Client: An isoleucine lies exposed among small and polar residues on a sheet of my target, the DUF2807 domain-containing protein from Flavobacterium. The target sequence is: MKNAVRVLCIAMCSMLAHAQEKRNPGHFTGIDVRGSFNVVLSKGKEGVAIYADKSALEHIKTEVSNGVLALFVEGTHRIKGNVKIEVSYETLAQIILNGSGDITTEGTINTEDLKVQLIGSGDIALTVEARNVKASLDGSGDITLQGKATNLSAGVTGSGNLLAGRLKSGNVQAAVVGSGDCTVFASEAIRARVEGSGDISYYGNPATEDTKVSGSGSIDKK

My starting minibinder, 92 residues long, is: SSIRYFLRNLSPDTYSMLIELKSKLKKVIENSDDDDEDDEERKEYLKEKLSDAESLISIMETGKVDDEEKAEKAFENAFDLIMLYPNLNSED

Consultant: That is target Ile119. The binder lays its fourth helix across the sheet, while its first two helices reach target Asn98, Asp138 and Val177. Every structure and binding effect here is inferred by computation, not observed.

Client: The swaps are all in the binder, each design built on the best so far, the parent sequence. What about Glu76Lys? The glutamate's backbone hydrogen-bonds to target Lys115.

Consultant: The modelled interaction gets weaker. That bond survives, but binder Thr14 and Ile82 lose target Thr157. Placing a positive charge near Lys115 is probably unfavorable.

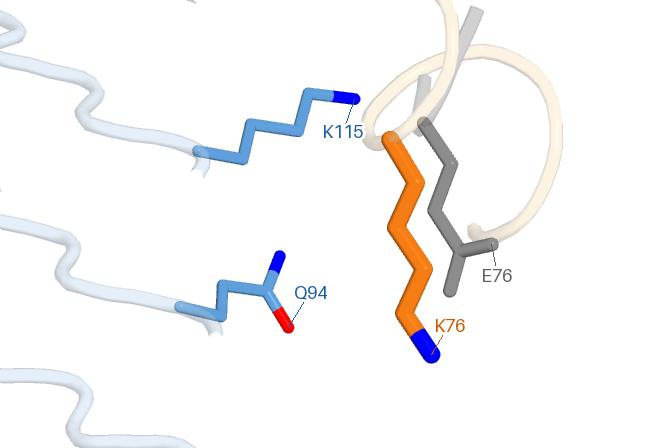
Glu76Lys beside target Gln94 and Lys115, with the old side chain gray, the new one orange and target residues blue. Here and below, any dashes link polar atoms that lie close in one sampled model; some don't hold up in repeat predictions, and the text doesn't count them.

Client: And Phe6Asn, in the first helix? The ring packs against target Asp32, Asn98 and Ile119.

Consultant: This strengthens the modelled interaction and becomes the parent sequence. Asn6 hydrogen-bonds to Asn98, and binder Phe75 gains contact with target Gln117. A small amide likely suits this largely polar spot better than a ring.

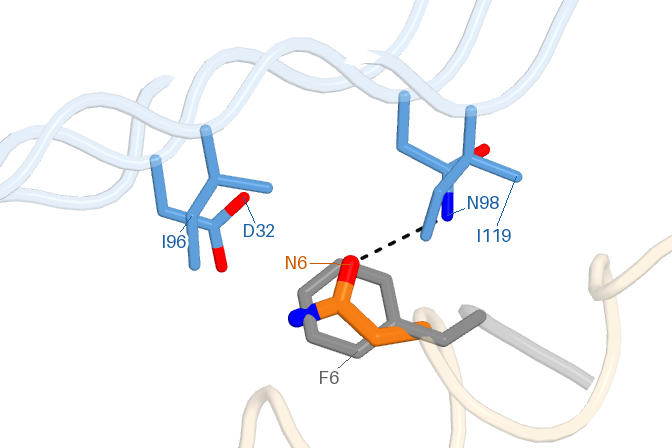
Phe6Asn with target Asp32, Ile96, Asn98 and Ile119.

Client: Asn87 hydrogen-bonds to target Arg191 and Arg193. What does Asn87Glu do?

Consultant: It weakens the modelled interaction, although Glu87 forms salt bridges with both arginines. The contacts don't explain the loss, so matching charges is no guarantee.

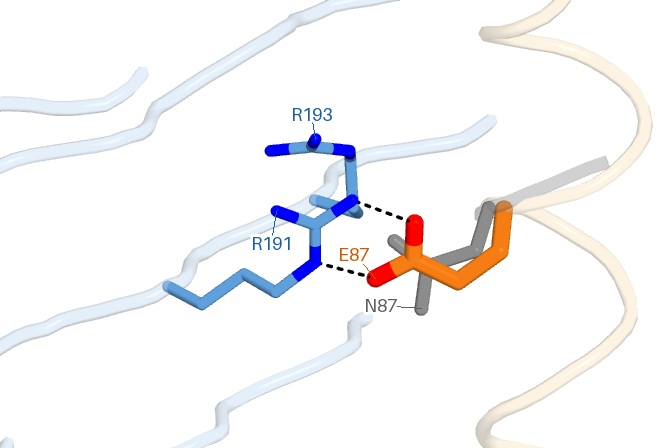
Asn87Glu with target Arg191 and Arg193.

Client: Take Asn9Phe, Asp13Lys and Phe79Asp together. On the target, Asn9 hydrogen-bonds to Asn98, Asp13 touches Gly158, and Phe79 covers Lys134, Ala135, Ser136, Ser153 and Ala154.

Consultant: The modelled interaction gets far weaker, with no reliable placement of the binder. Burying a charge at 79 could be costly, but the three swaps can't be separated.

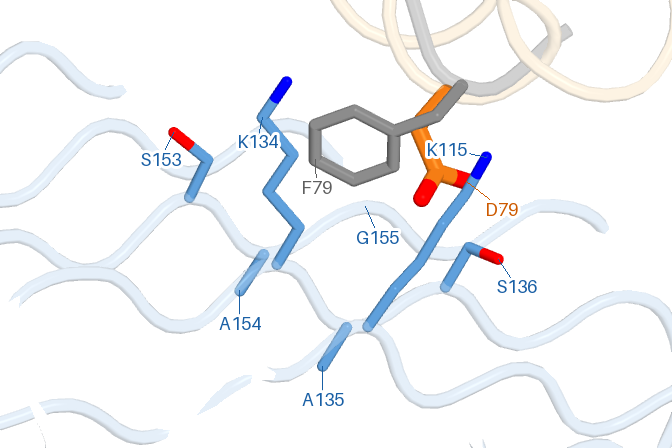
Phe79Asp laid onto the earlier pose, with target residues including Lys134, Ser136 and Ser153.

Client: What about Asp13Glu alone, where the aspartate rests against target Gly158?

Consultant: The modelled interaction is essentially unchanged, so the parent sequence stays. Glu13 touches the same loop glycine, and its extra length apparently finds nothing useful.

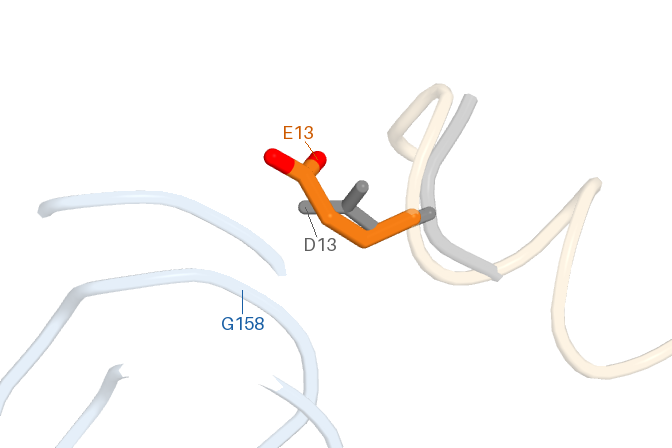
Asp13Glu beside target Gly158.

Client: Met83 lies against target Ala154, Gln173, Ala174 and Ala175. How does Met83Thr fare?

Consultant: A weaker modelled interaction results. Thr83 hydrogen-bonds to Gln173 but gives up the alanines, and a new salt bridge from binder Asp80 to target Lys134 doesn't compensate. This low patch seems to need a long nonpolar side chain.

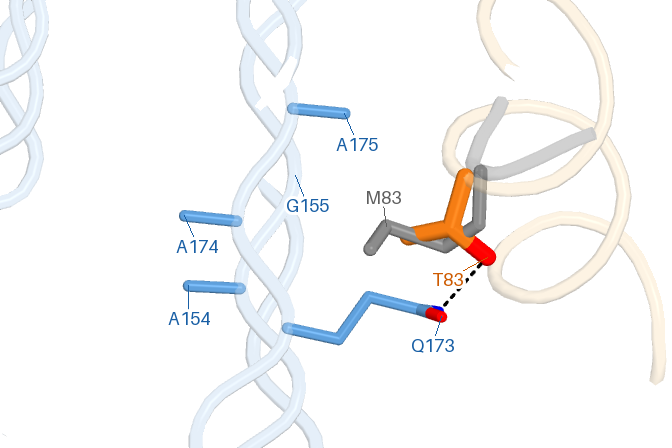
Met83Thr with target Ala154, Gly155, Gln173, Ala174 and Ala175.

Client: Now Tyr5His, Asp13Glu and Pro86Ala. Tyr5 packs against target Arg34 and Asn98, Asp13 against Gly158, and Pro86 against Val177 and Arg193.

Consultant: The modelled interaction holds level, and none is kept. His5 retains both partners, Glu13 only grazes Gly158, and Ala86 keeps just Arg193. The set is tolerated, though individual effects might cancel.

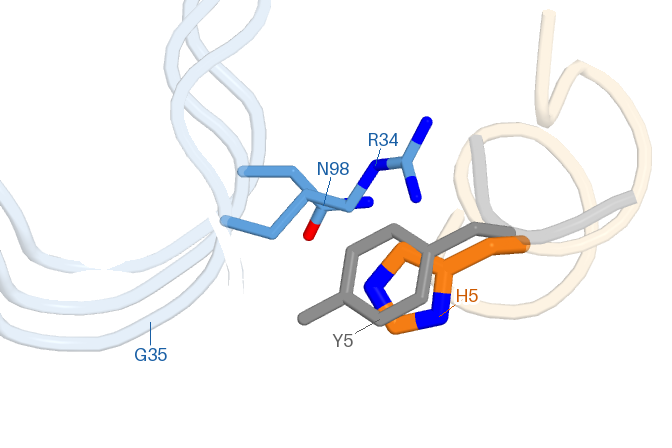
Tyr5His with target Arg34, Gly35 and Asn98.

Client: Suppose Pro86Ala comes with Glu72Lys and Glu76Asp. Pro86 touches target Val177 and Arg193, Glu72 has no lasting partner, and Glu76 has its backbone bond to Lys115.

Consultant: The modelled interaction gets stronger, and all three enter the parent sequence. Lys72 and Asp76 both hydrogen-bond to target Gln94, Asp76 forms a salt bridge with Lys115, and Ala86 rests on Arg193. The shorter acid may meet the lysine better, and alanine may ease the helix, but no swap earns sole credit.

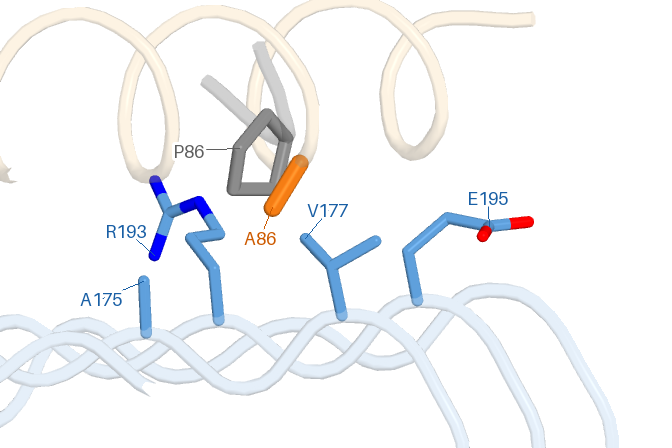
Pro86Ala with target Ala175, Val177, Arg193 and Glu195.

Client: Next are Asp13Trp, Lys72Arg and Ile82Phe. Asp13 brushes target Thr157 and Gly158, Lys72 bonds to Gln94, and Ile82 sits on Gly155 and Ala175.

Consultant: Together they weaken the modelled interaction. Both rings touch more of the target, with Phe82 adding Val156 and Val177. However, Arg72 loses Gln94, binder Met17 leaves Val177, and binder Glu20 approaches the like-charged target Glu195. The added bulk may disturb the fit.

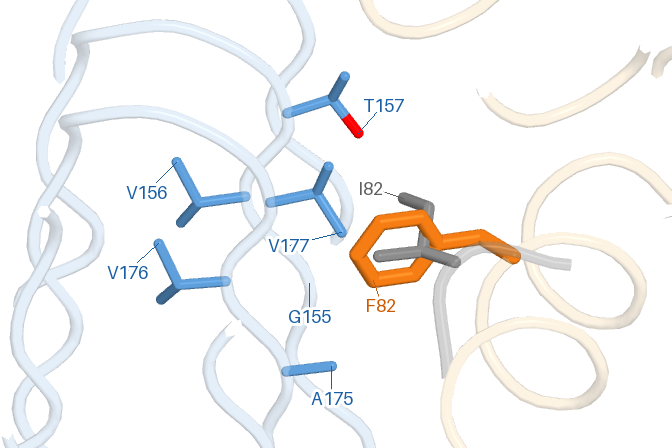
Ile82Phe with target Gly155, Val156, Thr157, Ala175, Val176 and Val177.

Client: And Asp76Asn, Phe79Val and Ser90Gln? Asp76 engages target Gln94 and Lys115, Phe79 covers Ser153, Ala154, Gly155 and Gln173, and Ser90 touches Lys212.

Consultant: Here the modelled interaction is much weaker, and no dependable bound arrangement emerges. Removing a charge while shrinking the central ring may be too much, though the cause remains unresolved.

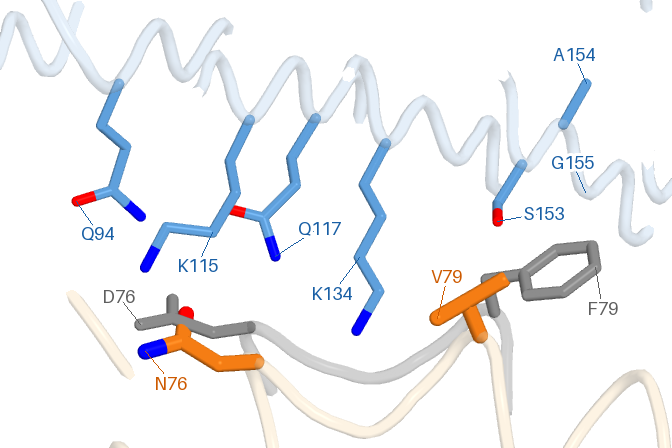
Phe79Val and Asp76Asn laid onto the earlier pose, with target residues including Gln94, Lys115 and Ser153.

Client: Consider Phe79Pro, Ile82Gly and Ser90Ile. Phe79 and Ile82 cover the area around target Gly155, while Ser90 meets Lys212.

Consultant: The modelled interaction weakens. Ile90 spreads over target Lys212, Val213 and Ser214, but Pro79 touches only Ser136, and Gly82 hardly reaches the sheet. Proline and glycine both tend to destabilize helices, which may add to the lost packing.

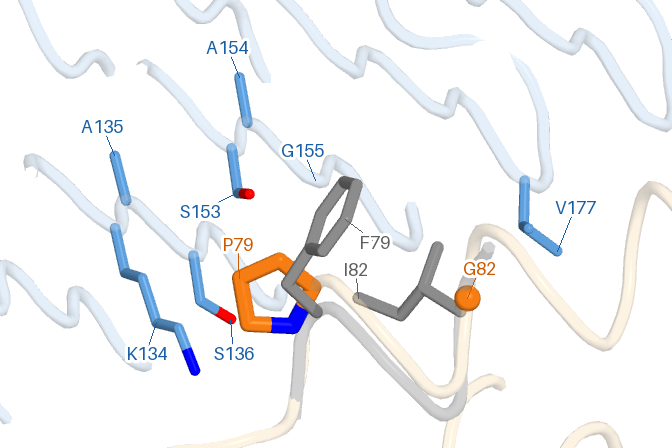
Phe79Pro and Ile82Gly with target residues including Ser136, Gly155 and Val177.

Client: Ala78 only just reaches target Ser136. What happens with Ala78Gln?

Consultant: The modelled interaction grows stronger, making this the parent sequence. Gln78 packs against Ser136 and hydrogen-bonds to target Gln117, while the backbone of binder Phe79 gains a bond to Ser136. The longer amide probably fills a polar gap.

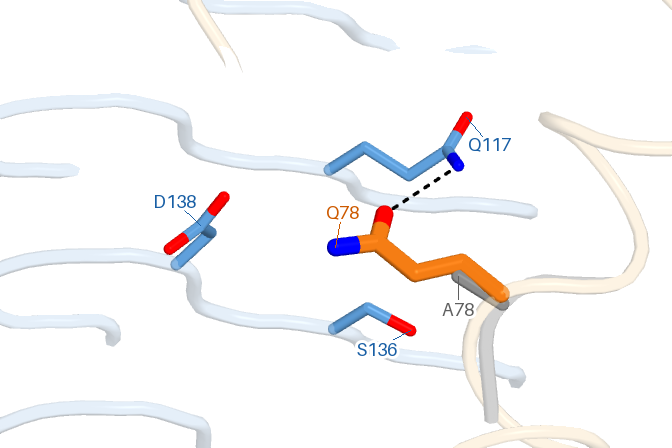
Ala78Gln with target Gln117, Ser136 and Asp138.

Client: How about Ile82Thr, given that the isoleucine sits on target Gly155 and Ala175?

Consultant: There is no real change in the modelled interaction, so Ile82 stays. Thr82 hydrogen-bonds to target Thr157 and touches Val177, while binder Gln78 loses its bond to Gln117. The gains and losses seem to balance.

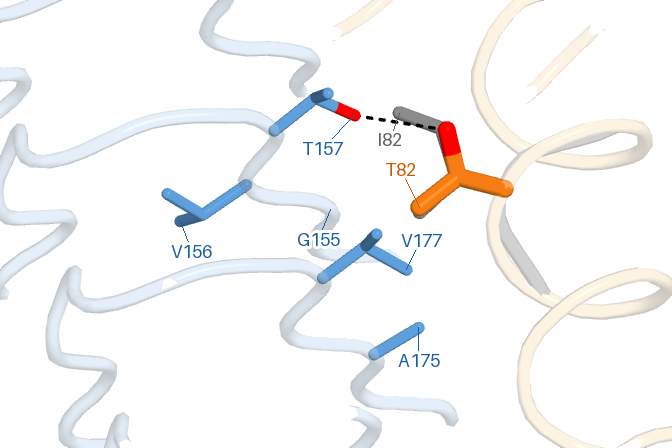
Ile82Thr with target Gly155, Val156, Thr157, Ala175 and Val177.

Client: Does Asp13Glu matter in this parent sequence, where Asp13 skims target Thr157 and Gly158?

Consultant: The modelled interaction stays about the same, and the swap is dropped. Glu13 also brushes target Ser159, but these contacts look too glancing to matter.

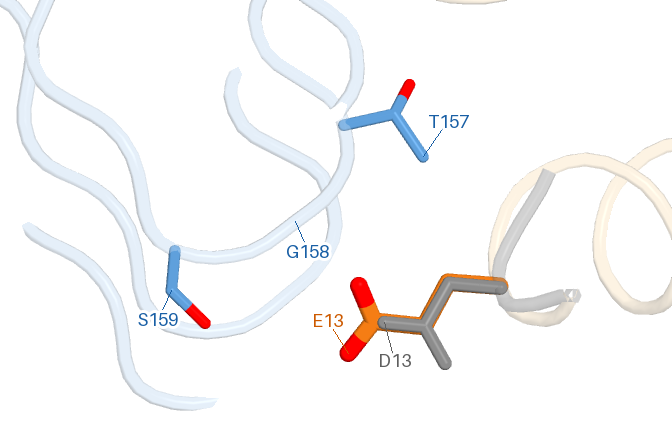
Asp13Glu with target Thr157, Gly158 and Ser159.

Client: Ala86 rests on target Arg193. What of Ala86Val?

Consultant: That makes the modelled interaction weaker. Val86 adds target Ala175, yet binder Met17 loses Val177 and binder Asp76 loses its salt bridge to Lys115. Valine's branching is less comfortable in a helix and may shift it.

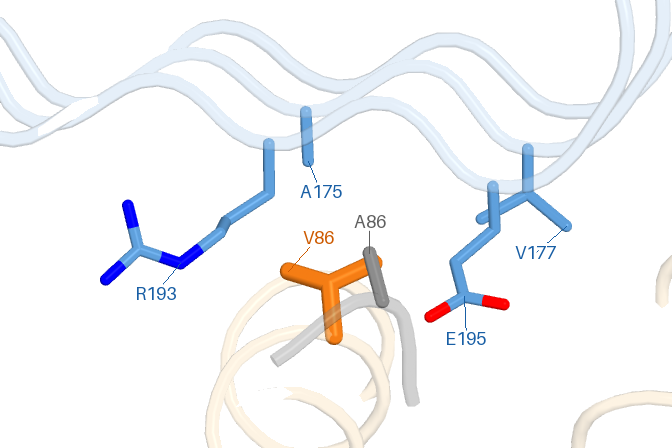
Ala86Val with target Ala175, Val177, Arg193 and Glu195.

Client: And Met17Ala, in the second helix? The methionine packs against target Val177.

Consultant: The modelled interaction becomes far weaker. Ala17 scarcely reaches Val177, and binder Gln78 and Phe79 lose their links to target Ser136, with Gln78 also releasing Gln117. Such distant effects suggest that methionine helps position the binder's helices as well as touching the target.

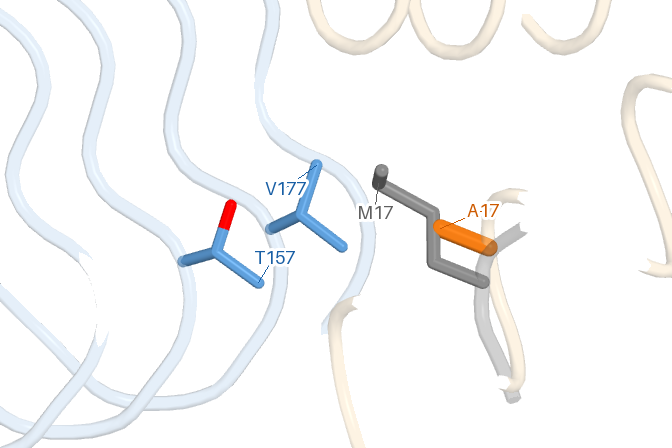
Met17Ala with target Thr157 and Val177.

Client: What if Ile82Thr joins Arg8Lys and Met60Lys? Ile82 touches target Gly155 and Ala175, and the other two have no consistent target partner.

Consultant: The modelled interaction is much as before, so the parent sequence stands. Thr82 again meets target Thr157 and Val177. Neither lysine engages the target, which plausibly explains their lack of effect.

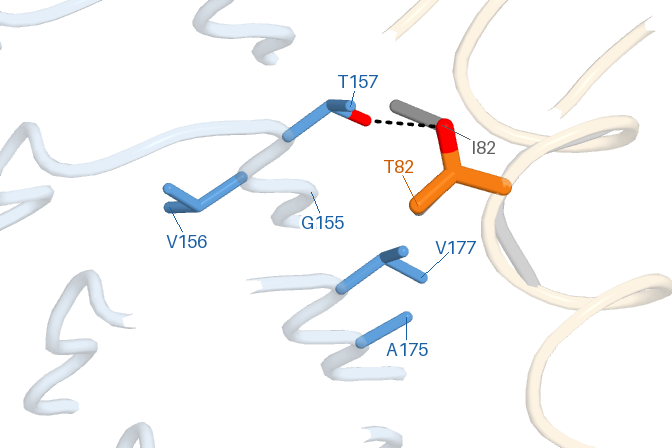
Ile82Thr with target Gly155, Val156, Thr157, Ala175 and Val177.

Client: What about Phe79Thr? The ring covers target Lys134, Ser153, Ala154, Gly155 and Gln173, and its backbone bonds to Ser136.

Consultant: It leaves the modelled interaction roughly unchanged and isn't kept. Thr79 holds only Lys134 and Ser153, but binder Gln78 now hydrogen-bonds to Ser136 and binder Met83 picks up Ala154, perhaps compensating. The earlier losses therefore can't be blamed simply on removing the ring. Met17's contact with target Val177 and Asp76's salt bridge also vanish here, so neither looks indispensable.

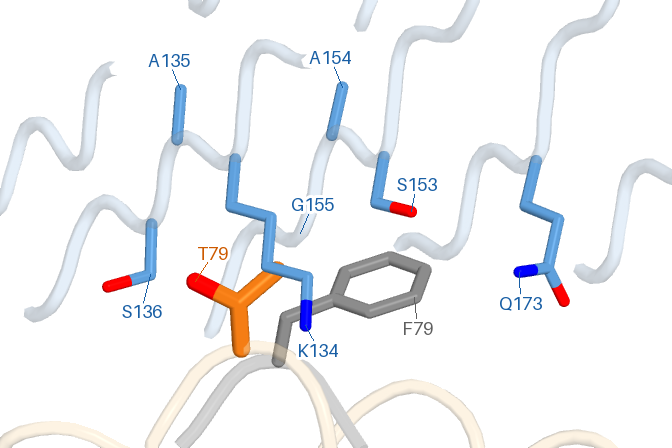
Phe79Thr with target residues including Lys134, Ser136, Ser153 and Gln173.

Client: Which design comes out best overall?

Consultant: The one carrying Phe6Asn, Glu72Lys, Glu76Asp, Ala78Gln and Pro86Ala. Its modelled interaction is far stronger than the starting design's, and its interface is confidently predicted. Its sequence is: SSIRYNLRNLSPDTYSMLIELKSKLKKVIENSDDDDEDDEERKEYLKEKLSDAESLISIMETGKVDDEEKAKKAFDNQFDLIMLYANLNSED

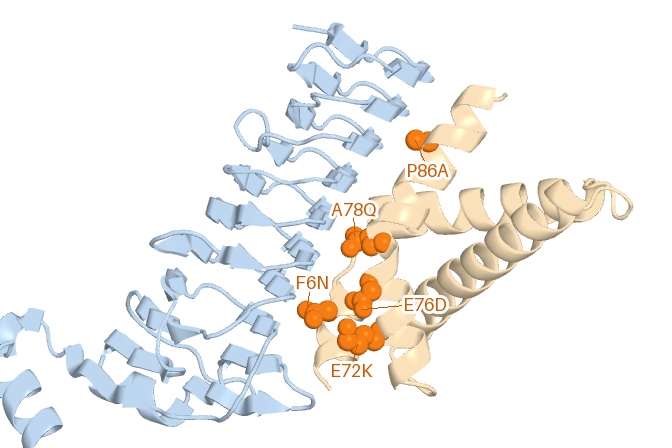
The whole final complex, with the target pale blue, the binder pale orange and side chains that differ from the start as orange spheres.

Client: So what does this target want from a binder?

Consultant: The predictions favor nonpolar cover across the sheet, with well-placed polar groups around it. Binder Met83 lies over the target's alanines, and Met17, beside target Val177, needs more than an alanine. Binder Phe75 and Leu10 cover target Ile119, although neither is varied here. Positions 79 and 82 carry phenylalanine and isoleucine, but each accepts threonine.

Among polar contacts, the predictions favor amides: binder Asn6 by target Asp32 and Asn98, Gln78 by Gln117 and Ser136, and Asn87 by Arg191 and Arg193. Aspartate at binder 76 suits target Gln94 and Lys115, though it arrives together with Lys72 and Ala86.

They argue against lysine at binder 76, glutamate at 87, valine at 86, and shortening either interface methionine. Combined swaps also counsel caution with bulky rings at 13 and 82, a charge at 79, and helix breakers in the fourth helix. An extra contact or salt bridge does not by itself mean stronger predicted binding.